# Nanobody variants against hydrogenase maturation factor HypA

Target, HypA: MHELSIAMSIIDVAQEEAAQRGVQVTAVHIKVGALSGVVADALRGSFEMACCDTPLAGSKLVIEEVPAMIQCPKCGVPKPVSSIQWFCCAECGSPGHEITQGKELQVTALEVAE

Starting nanobody, numbered sequentially along the chain: QVQLQESGGGLVQPGGSLRLSCAASGFRFQLLGMSWVRQAPEKGLEWVSTINANGDTTYYKDSVKGRFTVSRDNAKNTLYLQMNSLKPEDAAQYYCARERIKFPGDDDSGYSLRGQGTQVTVSS

A model of the two together, with the target as the first chain:
């Protein structure tokens, strides 16, 4: 299960950082891009399930969803895509080949008790 | 266990090049940003470069921009630093470090160094 495996990896990162500092984690913050291959709602559910038998039980997963953007060759600047299936500029319809945003998957912050 | 092992240092003349490597194990390398830091004698740790988790965003200290290139290979759990046009002020022990995850109220910008580092020496 793709999202469950990612959730377990996120928990591993959070637990290692918390153990180093001797703190209890209450939330984990991540960035998830539209092109990361990760469905945010599925990841939240998988995170809750994977936390149950860990010190992170009851912790929240706070997700910053990052939209997909391409360098639009016609507009000359980065623009949102109309569809992640075809990577066309949402404004002018031109196909783009250079993705400028949307592949993010990274643990960025922890909230802790105390 | 988190392990970081730096290699690729050595002695070069001014204007020379070196490529540093950092082999990572014991953690989910692909979910974390990574940094290069260095320490010269009589100085504290100095940040050199940072790369985000998927490798598409890089940051550099002003004094190394255009000369150094950070990169990573997440399939090999390896971080790299290509150093070109080396100067005497670049001489230092170089360490790789995981980018610190932010905590509320955390103003500790220190790095948790896990390896021995690799020595870069620049002399004519």
């Amino acid at each position: 299960m793709h999202e469950l495996s990612i959730a377990m990896s996120i928990i591993d990162v959070a637990q290692e950082e918390a153990a180093q500092r001797g703190v209890q984690v209450t939330a984990v913050h991540i960035k998830v891009g539209a092109l990361s291959g990760v469905v945010a709602d599925a990841l939240r559910g998988s995170f809750e399930m994977a936390c149950c038998d860990t010190p992170l039980a009851g912790s929240k997963l706070v997700i910053e969803e990052v939209p997909a953007m391409i360098q639009c060759p016609k507009c000359g600047v980065p623009k949102p895509v109309s569809s992640i299936q075809w990577f066309c500029c949402a404004e002018c319809g031109s196909p783009g080949h250079e993705i400028t945003q949307g592949k993010e998957l990274q643990v960025t912050a922890l909230e802790v008790a105390e | 266990q988190v392990q970081l092992q730096e290699s690729g240092g050595g002695l070069v003349q001014p204007g020379g090049s070196l490529r540093l490597s950092c082999a990572a194990s014991g953690f989910r390398f692909q979910l974390l940003g990574m940094s290069w830091v260095r320490q010269a004698p009589e100085k504290g740790l100095e940040w050199v470069s940072t790369i985000n988790a998927n490798g598409d965003t890089t940051y550099y200290k002003d004094s190394v921009k255009g000369r150094f290139t950070v990169s990573r290979d997440n399939a090999k759990n390896t971080l790299y630093l290509q150093m070109n046009s080396l100067k005497p002020e670049d001489a230092a022990q170089y360490y790789c470090a995981r980018e610190r995850i932010k905590f509320p109220g955390d103003d500790d910008s220190g790095y948790s160094l896990r390896g021995q580092g690799t020595q870069v020496t620049v002399s004519s």

All structures and outcomes described here are computed predictions that have not been checked by experiment.

1. Incorporating G33->L and R100->Y into the starting nanobody, the first baseline, is predicted to reduce affinity. G33 in CDR1 grazes target Q106, while R100 in CDR3 sits near the similarly positive target R21. Tyrosine would remove that repulsion, but leucine may crowd a space that suits glycine. The variant cannot be placed reliably on HypA, so the cause stays uncertain.

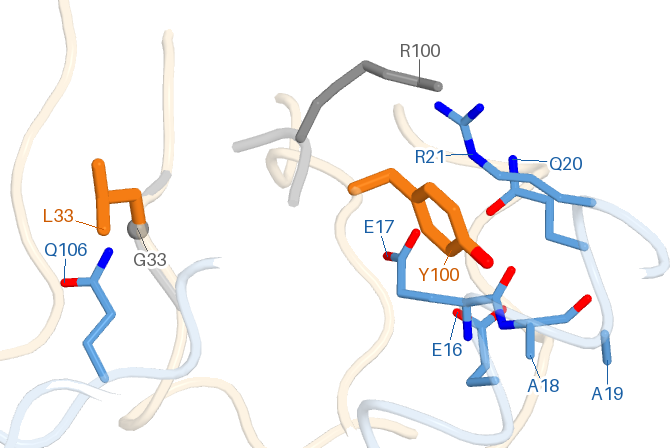
G33->L and R100->Y are overlaid on the baseline pose near target E17, R21 and Q106, with old side chains gray, new ones orange and target residues blue. Throughout, dashed lines are the polar contacts of just the one model drawn; some don't hold up in repeat predictions, and the text doesn't count them.

2. Against the baseline, R100->D with F103->H computes as negative for binding. F103 in CDR3 rests against target R21, L110 and V112. The variant's own contacts are uncertain, but polar histidine may suit this largely hydrophobic patch poorly, whatever D100 gains from an opposite charge near target R21.

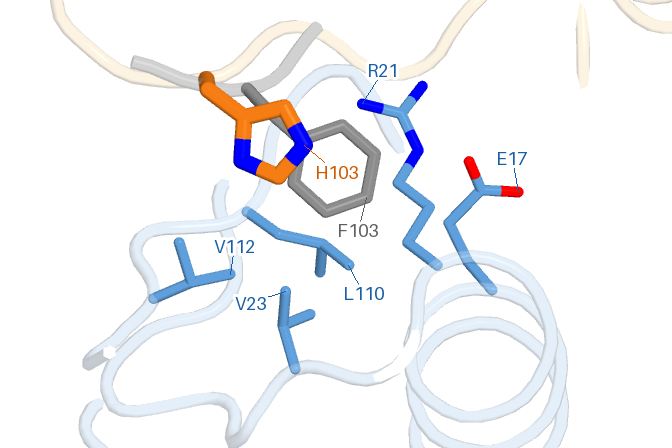
F103->H is shown with target R21, L110 and V112.

3. The predicted annotation for G33->L with N54->E is affinity-reducing. N54 in CDR2 hydrogen-bonds to the backbone of target K103, and glutamate lacks its amide donor. No dependable complex emerges, and because G33->L also appears in variant 1, the leucine is an equally plausible cause.

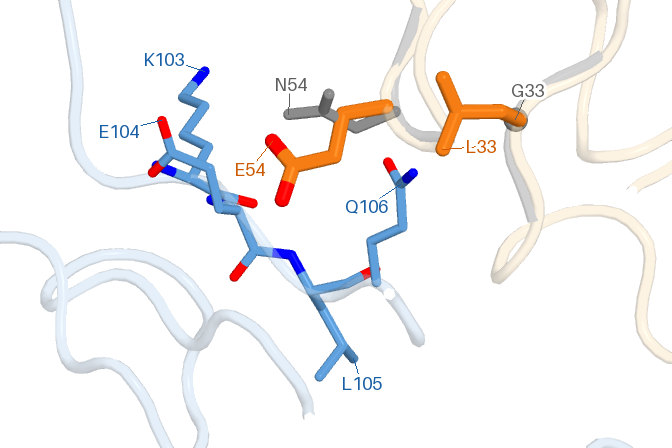
N54->E and G33->L are overlaid on the baseline pose beside target K103, E104 and Q106.

4. For N52->L with K102->F, modelled binding deteriorates relative to the baseline. N52 in CDR2 only brushes target Q106, while K102 in CDR3 pairs its backbone with the target strand at T108 and L110. Phenylalanine could in principle keep those bonds, and with the variant's position unresolved, the contacts do not explain the loss.

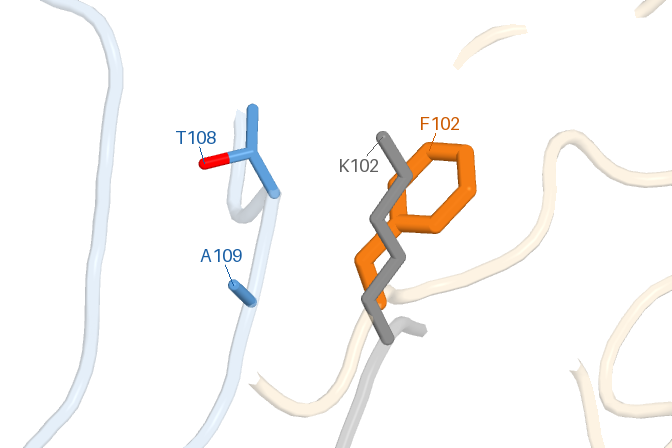
K102->F is shown beside target T108 and A109.

5. Incorporating L31->I and I101->T is expected to reduce affinity. L31 in CDR1 nestles among target S9, I10, V13 and L105 and bonds to the target V107 backbone. I101 in CDR3 lies against target E17, V107, A109 and L110. Branching near the backbone at 31, or a smaller polar group at 101, may spoil this packing, though no reliable pose confirms it.

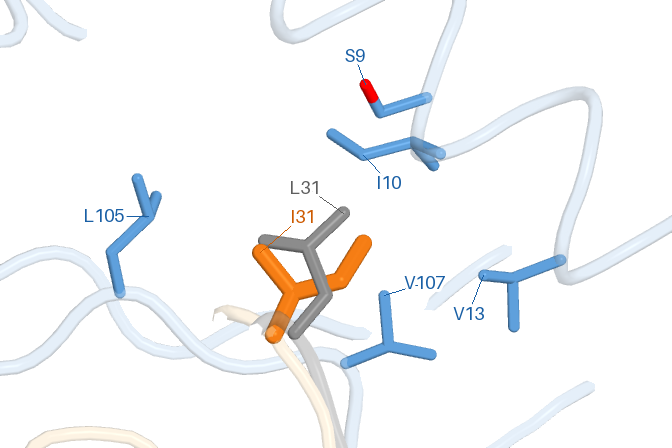
L31->I is shown among target S9, I10, V13 and L105.

6. The computed outcome of N52->V with S112->D is negative for binding. N52 makes only marginal contact with target Q106, as does S112 in CDR3 with target Q20. These light contacts offer little explanation, and the variant's placement is uncertain.

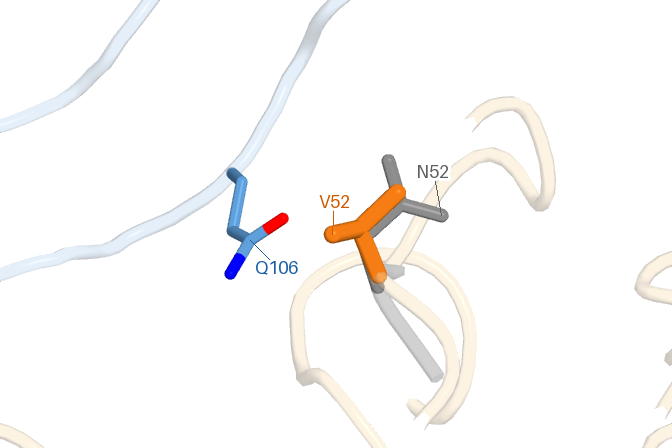
N52->V is shown next to target Q106.

7. L31->S with R98->S is annotated as affinity-reducing in the prediction. Serine is too small to reproduce the hydrophobic packing of L31, and it cannot form the salt bridges from R98 in CDR3 to target helix residues E16 and E17. Either loss could matter, but there is no trustworthy structure of the variant.

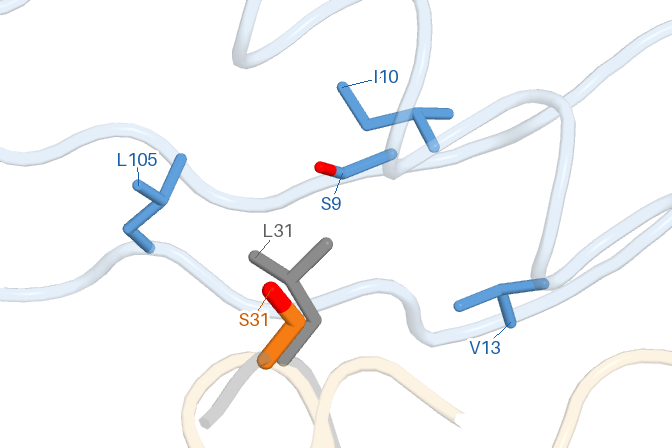
L31->S is overlaid on the baseline pose among target S9, I10, V13 and L105.

8. For I101->L with P104->W, predicted binding improves on the baseline. L101 keeps target E17, V107 and L110 and trades A109 for T108. In CDR3, P104 touches only target E111, whereas W104 also reaches target H29 and makes backbone hydrogen bonds with L110 and V112. Longer strand pairing or a better leucine fit may be responsible. Both replacements enter the baseline.

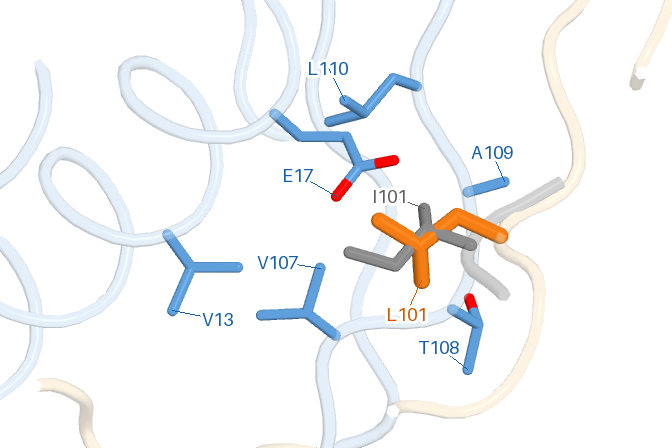
I101->L is shown with target E17, V107, T108 and L110.

9. Incorporating L32->V and N52->H is predicted to reduce affinity sharply. L32 in CDR1 leans on target V13, which the shorter valine may struggle to reach, and histidine adds a ring near target Q106. Neither effect can be checked, because the variant has no well-defined binding position.

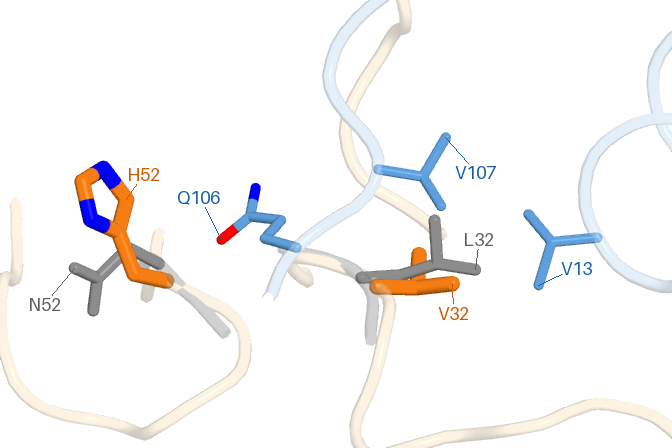
L32->V and N52->H are shown near target V13, Q106 and V107.

10. Against the baseline, L31->M with L101->I computes as strongly negative for binding. Flexible methionine replaces the leucine seated against target S9, I10 and L105, while isoleucine undoes part of variant 8 beside target V107 and L110. The new contacts are unresolved. Since both replacements remain hydrophobic, shape probably matters at one site or both.

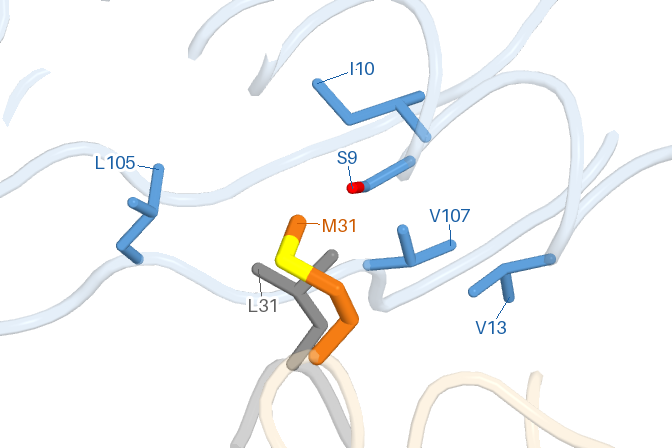
L31->M is shown among target S9, I10, L105 and V107.

11. The predicted annotation for F103->I is affinity-enhancing. Isoleucine keeps the ring's contacts with target R21 and V112 but drops E17 and L110. Elsewhere, L31 gains packing with target V107, R28 with target D12, and the L101 backbone bonds to target E17. R98 loses its bridge to target E17, and W104 its bond to target V112. The smaller side chain may let its neighbours settle more closely, and it joins the baseline.

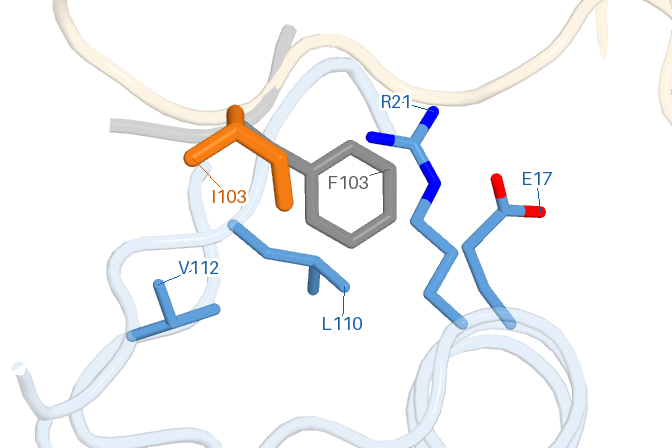
F103->I is shown with target E17, R21, L110 and V112.

12. For R28->F with W104->L, modelled binding deteriorates. R28 in CDR1 touches target S9 and V13 and forms a salt bridge with D12, whereas F28 keeps only target S9. L104 retains the tryptophan's contacts and adds target A109, but L31 loses target V13. Reduced contact with the target helix may explain the decline.

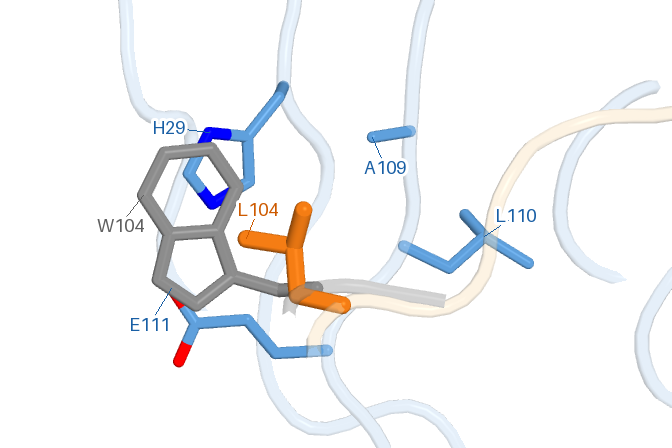
W104->L is shown beside target H29, A109, L110 and E111.

13. Incorporating A53->G and D106->R is expected to boost affinity. In CDR2, G53 gives up alanine's packing against target Q106 but keeps the backbone hydrogen bond. In CDR3, D106 has no lasting partner, and R106 only skims target V23 and V112. R28 shifts from target D12 and V13 to touch I6 and hydrogen-bond with S5 and S9. Backbone freedom or altered charge may help, though the contacts single out neither. Both replacements are carried forward.

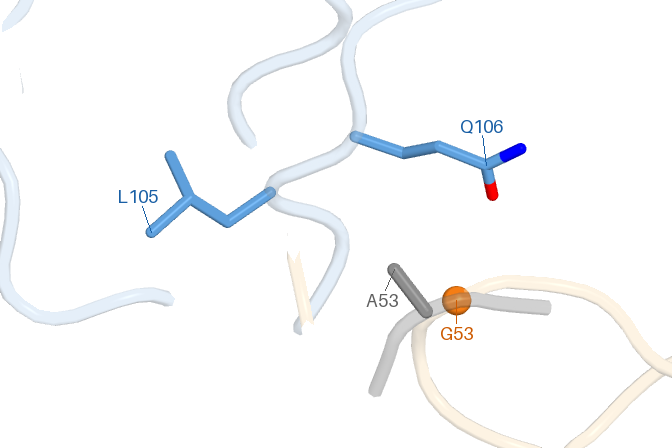
A53->G is shown next to target L105 and Q106.

14. The computed outcome of R28->F with W104->A is positive for binding. F28 gives up arginine's hydrogen bonds and lies against target S9 and L105. A104 loses the hold on target H29, L110 and E111, while I103 gains target L110. Variant 12 also contains R28->F, so the difference probably lies in its context: alanine at 104, or a baseline already lacking the bridge to target D12. This variant becomes the baseline.

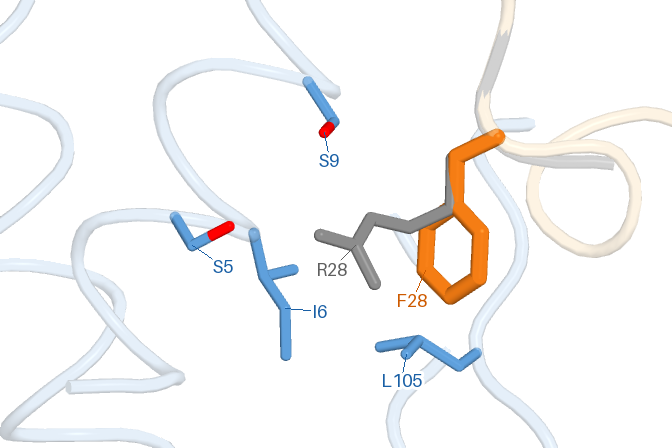
R28->F is shown with target S5, I6, S9 and L105.

15. Q30->W with R100->H is annotated as strongly affinity-reducing in the prediction. In CDR1, W30 exchanges a hydrogen bond to the target K103 backbone for contact with target I6 and L105, and F28 loses target L105. H100 touches target R21 but turns the salt bridge with target E17 into a hydrogen bond. K102 also loses its bond to target T108, and I103 its contact with target L110. The new packing apparently fails to repay these losses.

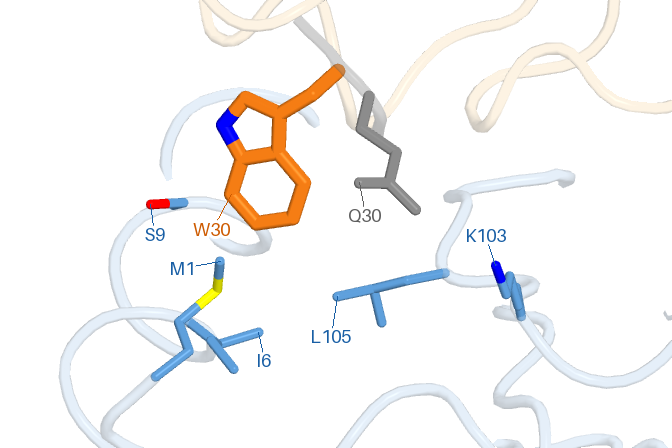
Q30->W is shown near target I6, K103 and L105.

16. For G53->T with K102->I, predicted binding deteriorates greatly. T53 touches and hydrogen-bonds to target Q106, replacing glycine's backbone bond. I102 stays paired with target L110 but loses T108, while A104 gains a backbone bond to target L110. Either branched side chain may distort its loop.

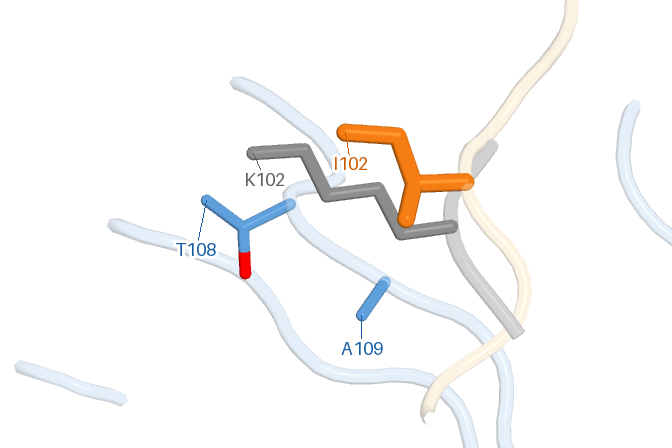
K102->I is shown beside target T108 and A109.

17. Incorporating G33->S and R100->S is predicted to leave affinity about the same. S33 gains a hydrogen bond to target Q106, while S100 sheds both the bridge to target E17 and the repulsion from R21. S112 gains bonds to target E17 and Q20, and A104 to target L110. However, K102, I103 and framework R114 lose target T108, L110 and E16, respectively. Gains and losses appear to cancel, and the baseline stays.

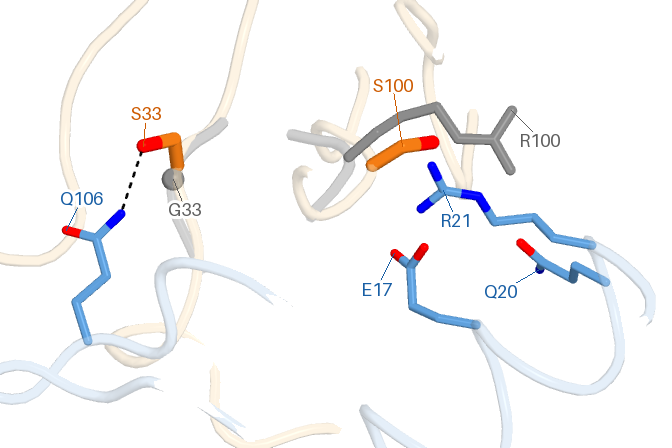
R100->S and G33->S are shown with target E17, Q20, R21 and Q106.

The best design is variant 14, with far better predicted binding than the start. It carries R28->F, A53->G, I101->L, F103->I, P104->A and D106->R.

Its sequence: QVQLQESGGGLVQPGGSLRLSCAASGFFFQLLGMSWVRQAPEKGLEWVSTINGNGDTTYYKDSVKGRFTVSRDNAKNTLYLQMNSLKPEDAAQYYCARERLKIAGRDDSGYSLRGQGTQVTVSS

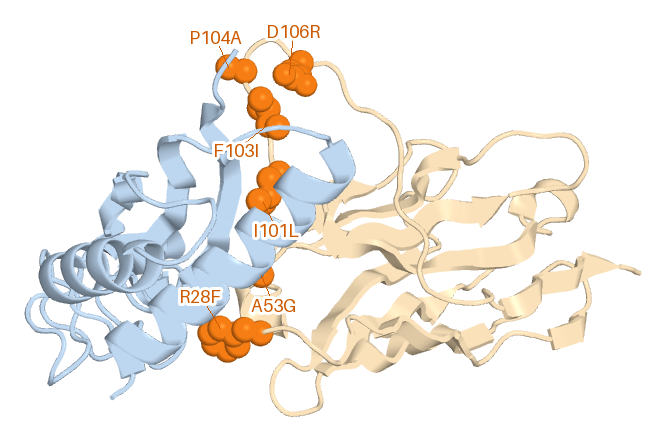
The whole final complex shows HypA in pale blue and the nanobody in pale orange, with side chains that differ from the start as orange spheres.

The predictions favor a binder that covers the hydrophobic surface formed by HypA's helix and neighbouring strand. This means leucine at binder positions 31, 32 and 101, facing target I10, V13, L105, V107 and L110. Position 103 prefers isoleucine to phenylalanine beside target R21 and V112, the only replacement tested alone. Backbone bonds from L31 and K102 secure the target strand, while Q30 and G53 bond to target K103 and Q106. Charges complement the helix, with R98 and R114 meeting target E16, and D108 meeting target R21.

The modelled results also favor small residues at binder positions 33 and 53. A large side chain at 104 is unnecessary, R100 can give way to serine alongside S33, and the value of F28 appears to depend on context. Although paired replacements leave individual blame uncertain, the predictions argue against reshaping the leucines, making the hydrophobic contacts polar, or adding bulk or branching near target Q106.